# Editing a nanobody against a putative quinol monooxygenase

Our target was a putative quinol monooxygenase from an unclassified Bradyrhizobium, possibly just one domain of it: MPEDLDPNYGDERMTTKRPLRRCAVIAVLMSINLMGIQKAVAAYQAPINDTGVRVVAVLKAKPGLEDDTKKALLSVAQESRQEDGCVRYEINQPADDPSVFVFYEVWRSRADLNAHFEKPYFKAVADRLGALLVQPADLKILEPVRP

And here is the nanobody we started from: QVQLVESGGGSVQAGGSLRLSCAASGNTDSISVYGWFRQAPGKEREGVAALMLIINYRYYADSVKGRFTVSLDNAKNTVYLQMNSLKPEDTALYYCAARLKGVPSDNIFNPDDYYWGQGTQVTVSA

Structure prediction before any mutation:
Amino acid sequence: MPEDLDPNYGDERMTTKRPLRRCAVIAVLMSINLMGIQKAVAAYQAPINDTGVRVVAVLKAKPGLEDDTKKALLSVAQESRQEDGCVRYEINQPADDPSVFVFYEVWRSRADLNAHFEKPYFKAVADRLGALLVQPADLKILEPVRP
Amino acid sequence: QVQLVESGGGSVQAGGSLRLSCAASGNTDSISVYGWFRQAPGKEREGVAALMLIINYRYYADSVKGRFTVSLDNAKNTVYLQMNSLKPEDTALYYCAARLKGVPSDNIFNPDDYYWGQGTQVTVSA
């Protein structure tokens, strides 16, 4: 029970430290310690806020323009990570295709994402991308798959 | 020099649908954003939808989200506005618009940033 043992079960209140706490005695102290570790790990690995906006974008550089495209995209990433609304901004490539760039982004809100695409630094690079890419970016707004 | 010609306007009862078309011609390679704006009598022109081409990203006014969809047929240089679940308050003159590359702006729906078509009337009766 309950209640507070919660341990939260038990989940409830208390200790003078840390990331978290909860009742009870020797076996429970070990449970609390383990629960604290699990909560710290969960917090470290916690999912992105459900109100956040997740984006995947795939870009393909024209032949011979891979390095120019990489430089342009890295400059966008540097600035993007400084925006208050940017939670995560990653650029990756397939291991064996240097012409392809895959973005994974998380923004606090759709409003923040909308504002991002209107930033002068973004638009300056976007205006150049037409000459660098084989086609427009393949951009998807993602939602978590829910049970 | 970009020319924009709208079509597809008309009258429809509330709950109905219309699809507006906008044929773009001229120096269309310089276009960075297609937009749809509307103006009701006695009101200011307002943004409805926009498509930022290089990233295929769509903006919508809150009043039309979930009901309107903007799209592009790149082969025909024709942008569309599919309008579903129409309401009397959607009654307005609808304009196709284009924003060129290089425009400094922080607002996708700033009317001053756009070149304009002639407009096509949409009338939604109760």

Nobody measured binding here; every structure and effect came from a structure prediction model. Residues are numbered sequentially along each chain, without an antibody numbering scheme.

The site was a largely helical stretch of the target, from Arg110 to Gly130, plus the loop and strand that follow. The binder's CDR2 lay against target residues including Asn114 and Phe117, while its CDR3 reached Glu118, Lys123 and Asp127. Each mutant was made from, and compared with, the best design so far, which I'll call the baseline.

## 1. R58S/I108L

Given R58S/I108L, the model expected diminished binding. The binder's Arg58, in CDR2, had only grazed target Arg110, while Ile108, in CDR3, had rested against target Glu118. The mutant had no reliable pose, so we couldn't tell which edit mattered, and the starting design stayed.

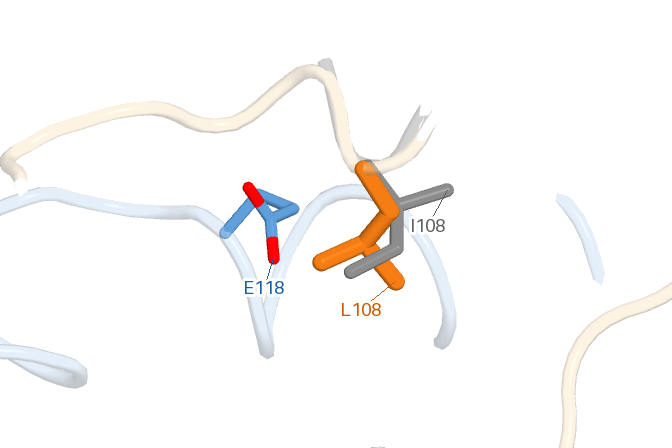
I108L overlaid on the earlier pose beside target Glu118, with the old side chain gray, the new one orange and the target blue. Here and below, any dashes link polar atoms that lie close in one sampled model; only those that persist from model to model count as bonds in the text.

## 2. R58P

The R58P mutant was predicted to bind less avidly than the baseline. Again the model couldn't place the binder with confidence. Proline restricts the backbone, but serine had also accompanied a loss here, so Arg58 may have had a role its marginal contact didn't reveal. We kept it.

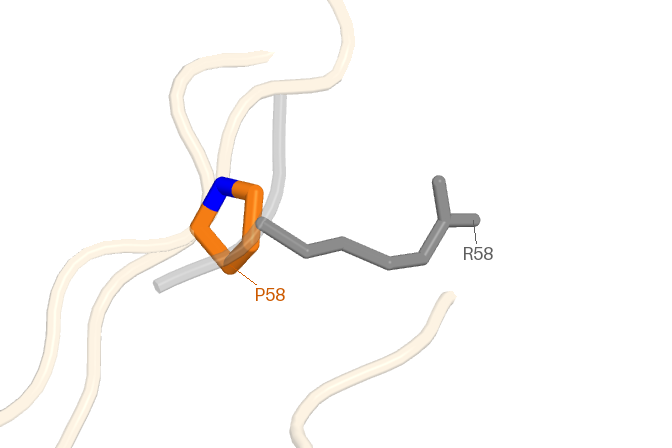
R58P, with no target residue near enough to draw.

## 3. I54W/Y59L

Mutant I54W/Y59L was predicted to lower affinity sharply. In CDR2, Ile54 had nestled against target Ala126 and Leu129, sharing a backbone hydrogen bond with Ala137, and Tyr59 had hydrogen-bonded to the target's Asn114 backbone. Tryptophan may have been too bulky, and leucine's side chain cannot hydrogen-bond. With no dependable pose, these remained guesses, and neither edit survived.

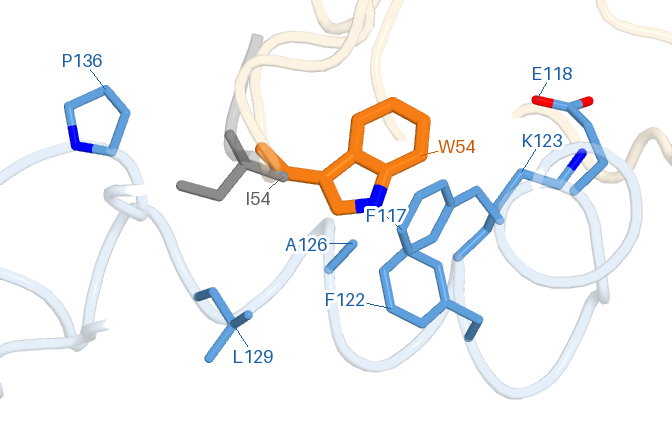
I54W overlaid on the earlier pose, among target residues including Phe122, Ala126 and Leu129.

## 4. V103I

For V103I, the forecast was a large setback. Val103, in CDR3, had hydrogen-bonded to target Lys123 through its backbone, which isoleucine could in principle do too. Yet no convincing pose emerged. The contacts didn't explain this, and valine stayed.

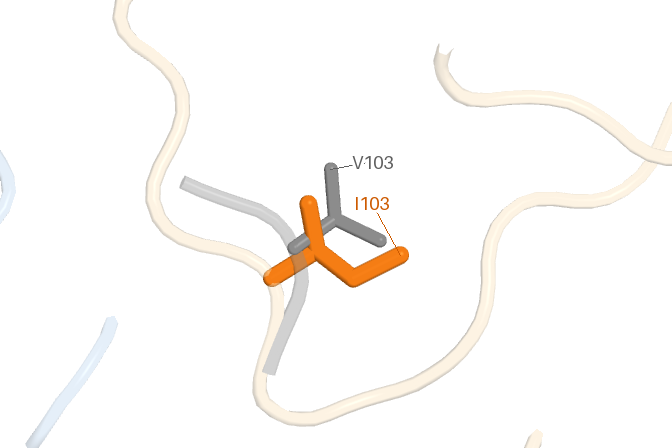
V103I overlaid on the earlier pose, with no target residue within drawing range.

## 5. D106S

The computed binding call for D106S was a gain. Both aspartate and serine at this CDR3 position only brushed target Glu118 and Lys123, so no new contact accounted for it. Plausibly, removing a negative charge near Glu118 eased repulsion. This became the baseline.

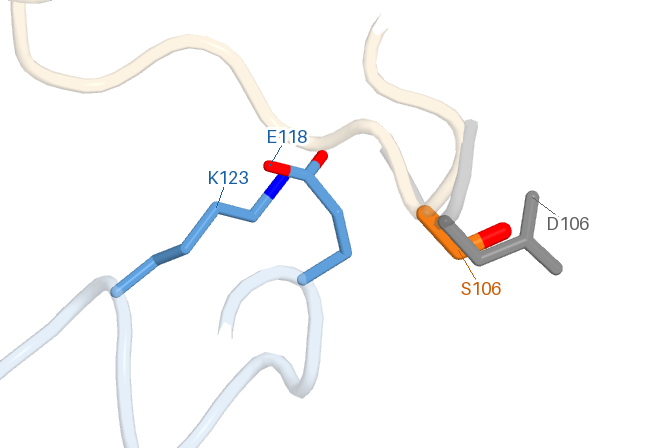
D106S beside target Glu118 and Lys123.

## 6. Y59R/N107I

Given Y59R/N107I, the model expected greatly improved binding. In CDR2, Arg59 kept tyrosine's packing against target Asn114 and added a salt bridge to Glu118. In CDR3, Ile107 settled against that same glutamate, which asparagine had hardly reached.

Meanwhile, the binder's Arg99 gave up its own bridge to Glu118 and its closeness to the like-charged target Lys123, and binder Ser105 lost a backbone hydrogen bond to that lysine. Glu118 had changed partners, perhaps getting its countercharge with less repulsion attached. We couldn't divide the credit, and both edits joined Ser106 in the baseline.

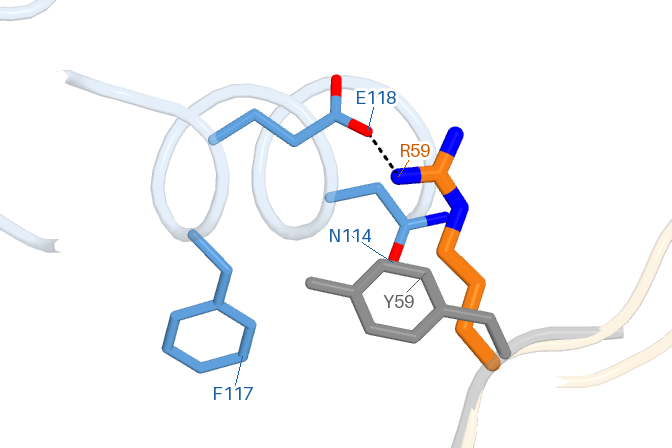
Y59R with target Asn114, Phe117 and Glu118.

## 7. S106D

The S106D mutant was expected to bind less avidly than the baseline. By now, Ser106 was hydrogen-bonding to the target's Glu118 backbone and packing against Glu118 and Lys123. Aspartate made only glancing contact.

The effect spread: Glu118 lost the binder's Arg59 bridge, Ile107 packing and Ile108 backbone hydrogen bond, while Arg99 and Ser105 resumed their old contacts. I'd infer that a small, neutral residue let CDR3 sit close to the glutamate. Serine stayed.

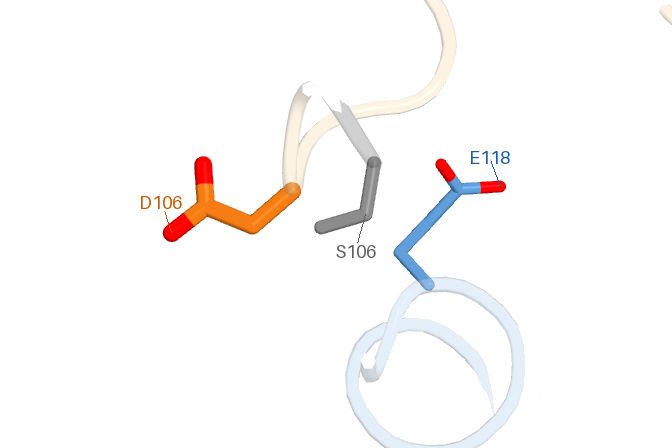
S106D near target Glu118, with the previous binder overlaid on the new pose.

## 8. N56F

Mutant N56F was predicted to be strongly affinity-lowering. Asn56, in CDR2, had scarcely touched target Ala137 and Leu139, and with phenylalanine the model found no trustworthy pose. Perhaps the ring didn't fit, or the loop needed asparagine for its shape. The edit was dropped.

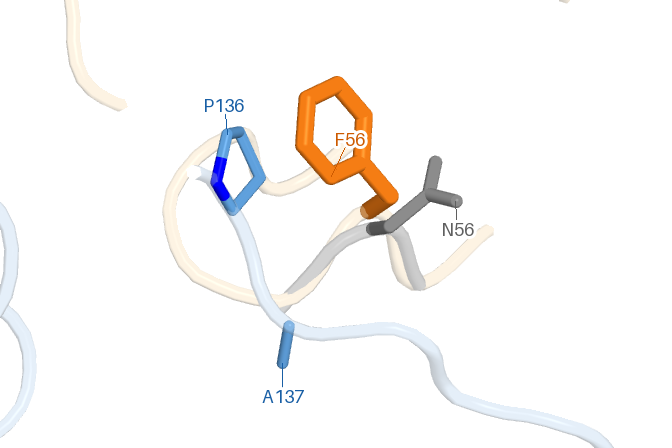
N56F overlaid on the earlier pose near target Pro136 and Ala137.

## 9. Y57W/I107T

For Y57W/I107T, the prediction was a major setback. Tyr57, in CDR2, had lain against target Leu113 and Phe117 and hydrogen-bonded to Asn114. Tryptophan packed against Asn114, Phe117 and Glu118, but lost Leu113 and the hydrogen bond. In CDR3, the smaller Thr107 only skimmed Glu118.

Elsewhere, binder Met52 left Phe117, and Arg99 again approached target Lys123. New contacts from binder Ile55 to Leu139 and Asn56 to the Ala137 backbone apparently didn't compensate. Either edit could have been responsible, and we kept neither.

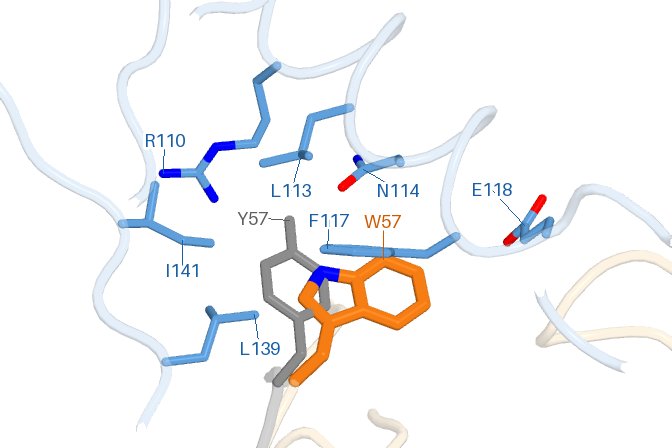
Y57W among target residues including Leu113, Asn114, Phe117 and Glu118.

## 10. Y57R

The modelled call for Y57R was a large loss, with no credible pose. Arginine can hydrogen-bond, but it probably made a poor substitute for an aromatic ring against the target's hydrophobic Leu113 and Phe117, and it may have been repelled by target Arg110. The baseline stood.

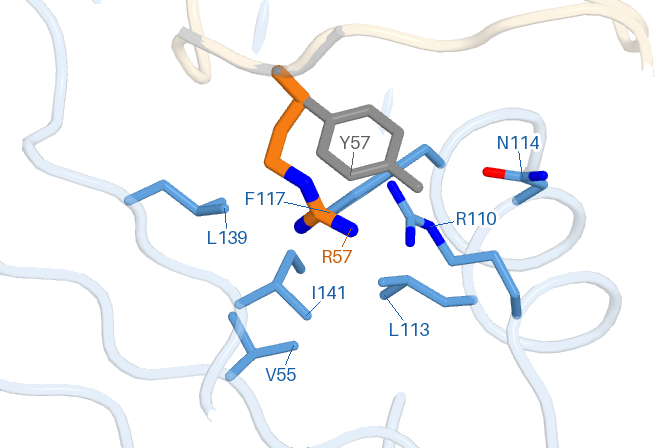
Y57R overlaid on the earlier pose, with target residues including Arg110, Leu113, Asn114 and Phe117.

## 11. R59Y/I108P

Given R59Y/I108P, the model expected much diminished binding. Tyr59 still leaned on target Asn114 but couldn't form a salt bridge with Glu118. Pro108 still packed against Glu118, but the backbone hydrogen bond disappeared, as you'd expect of a residue with no amide hydrogen.

The binder also lost Ile107's packing and Val103's bond to target Lys123. Arg99 returned to Glu118 and Lys123, and binder Asn56 bonded to the Ala137 backbone. Both edits were discarded, with the blame unresolved.

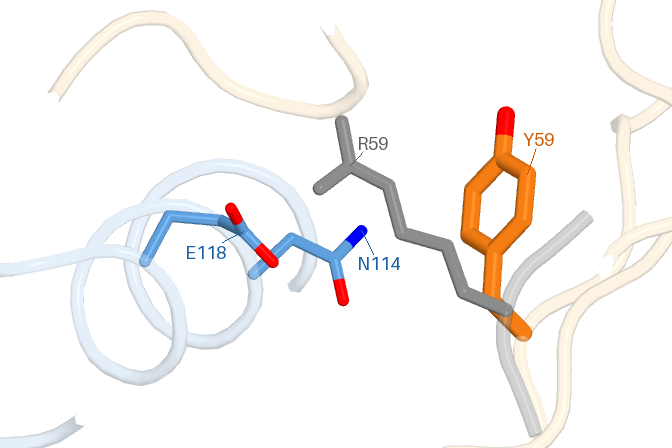
R59Y beside target Asn114 and Glu118.

## 12. R59Y/S106T

The R59Y/S106T mutant was predicted to bind far less avidly than the baseline. Tyrosine again kept the target Asn114 contact without the bridge. Threonine, despite its hydroxyl, failed to reproduce serine's bond to the Glu118 backbone, possibly because its extra methyl got in the way.

Binder Ile107's packing and Ile108's hydrogen bond went too, and Arg99 and Ser105 reverted to their starting contacts. We couldn't separate the edits, and neither was carried forward.

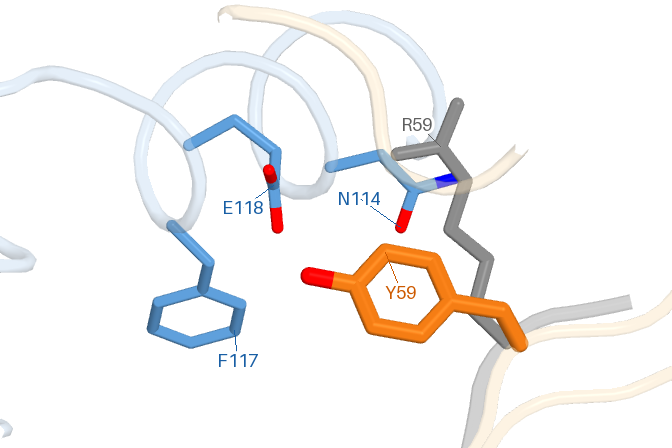
R59Y with target Asn114, Phe117 and Glu118.

## 13. R59N/K101H

Mutant R59N/K101H was computed to lower affinity substantially. Notice that both new residues made hydrogen bonds: Asn59 to target Asn114, and His101, in CDR3, to target Asp127, which it also packed against and lysine had only grazed.

But Glu118 lost the Arg59 bridge, Ile107's packing and Ile108's bond, as the binder's Arg99 and Ser105 went back to their old partners. That arrangement seemed worth more than the new bonds, though histidine's own effect remained unknown. The baseline held.

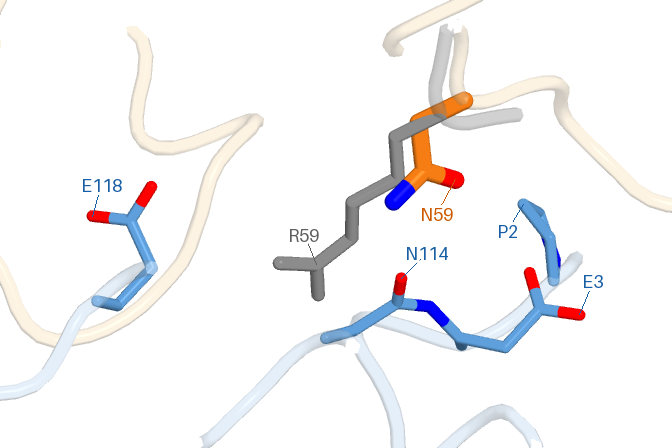
R59N with target Asn114 and Glu118, plus Pro2 and Glu3.

## 14. Y57V

For Y57V, the predicted result was a severe setback, with no pose we could rely on. Valine was presumably too short to cover target Leu113 and Phe117, and its side chain couldn't hydrogen-bond to Asn114. Together with tryptophan and arginine, this suggested that tyrosine's particular shape and hydroxyl suited the spot, and it stayed.

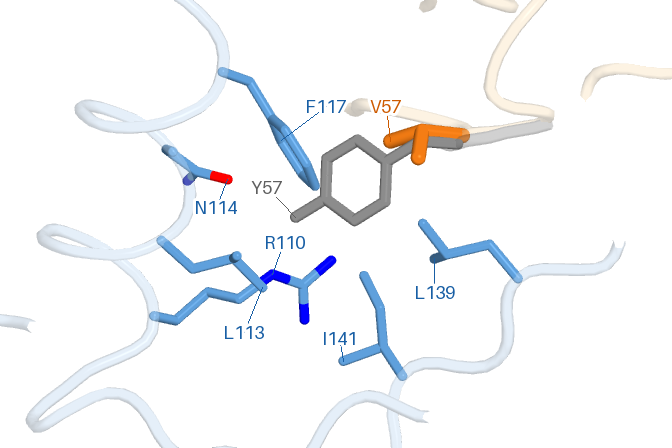
Y57V among target residues including Leu113, Asn114 and Phe117.

## 15. I54L/F109N

The predicted call for I54L/F109N was a large loss. Ile54 had fitted against target Ala126, Leu129 and Leu133, and leucine branches differently. Phe109, in CDR3, had hardly met target Glu118, but might have supported the binder's own loop. The pose was too uncertain to distinguish these ideas, and both edits were dropped.

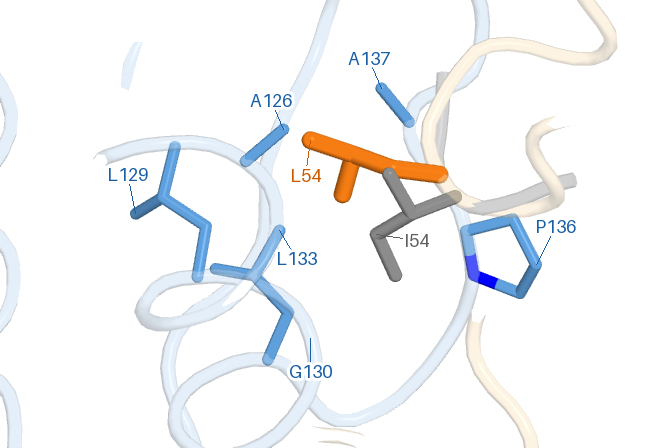
I54L among target residues including Ala126, Leu129, Leu133 and Ala137.

## What this target wants

The best design was Y59R/D106S/N107I, with a confidently modelled interface and far better predicted binding than the start: QVQLVESGGGSVQAGGSLRLSCAASGNTDSISVYGWFRQAPGKEREGVAALMLIINYRRYADSVKGRFTVSLDNAKNTVYLQMNSLKPEDTALYYCAARLKGVPSSIIFNPDDYYWGQGTQVTVSA

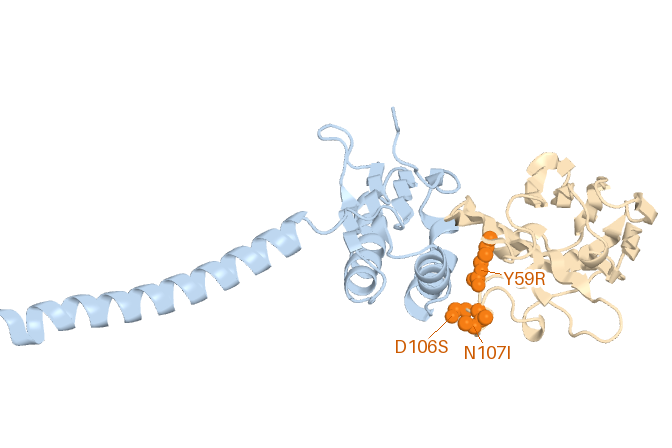
The final complex, target pale blue and binder pale orange, with side chains that differ from the start as orange spheres.

So what did the predictions favor? First, a hydrophobic CDR2 face: Met52, Ile55 and Tyr57 around target Phe117, with the tyrosine also hydrogen-bonding to Asn114, and Ile54 against target Ala126, Leu129 and Leu133.

Second, they favored surrounding target Glu118, with a positive Arg59, a small neutral Ser106, a hydrophobic Ile107 and a hydrogen-bonding backbone at Ile108. Serine's benefit was isolated, whereas Arg59 and Ile107 earned theirs as a pair. The backbones of binder Gly102 and Val103 added bonds to target Asp127 and Lys123.

The predictions argued against a negative charge at binder position 106, replacing Tyr57, and trading the Glu118 arrangement for hydrogen bonds elsewhere. They also urged caution with residues whose side chains hardly met the target: single edits at binder Asn56, Arg58 and Val103 each left the model without a reliable pose.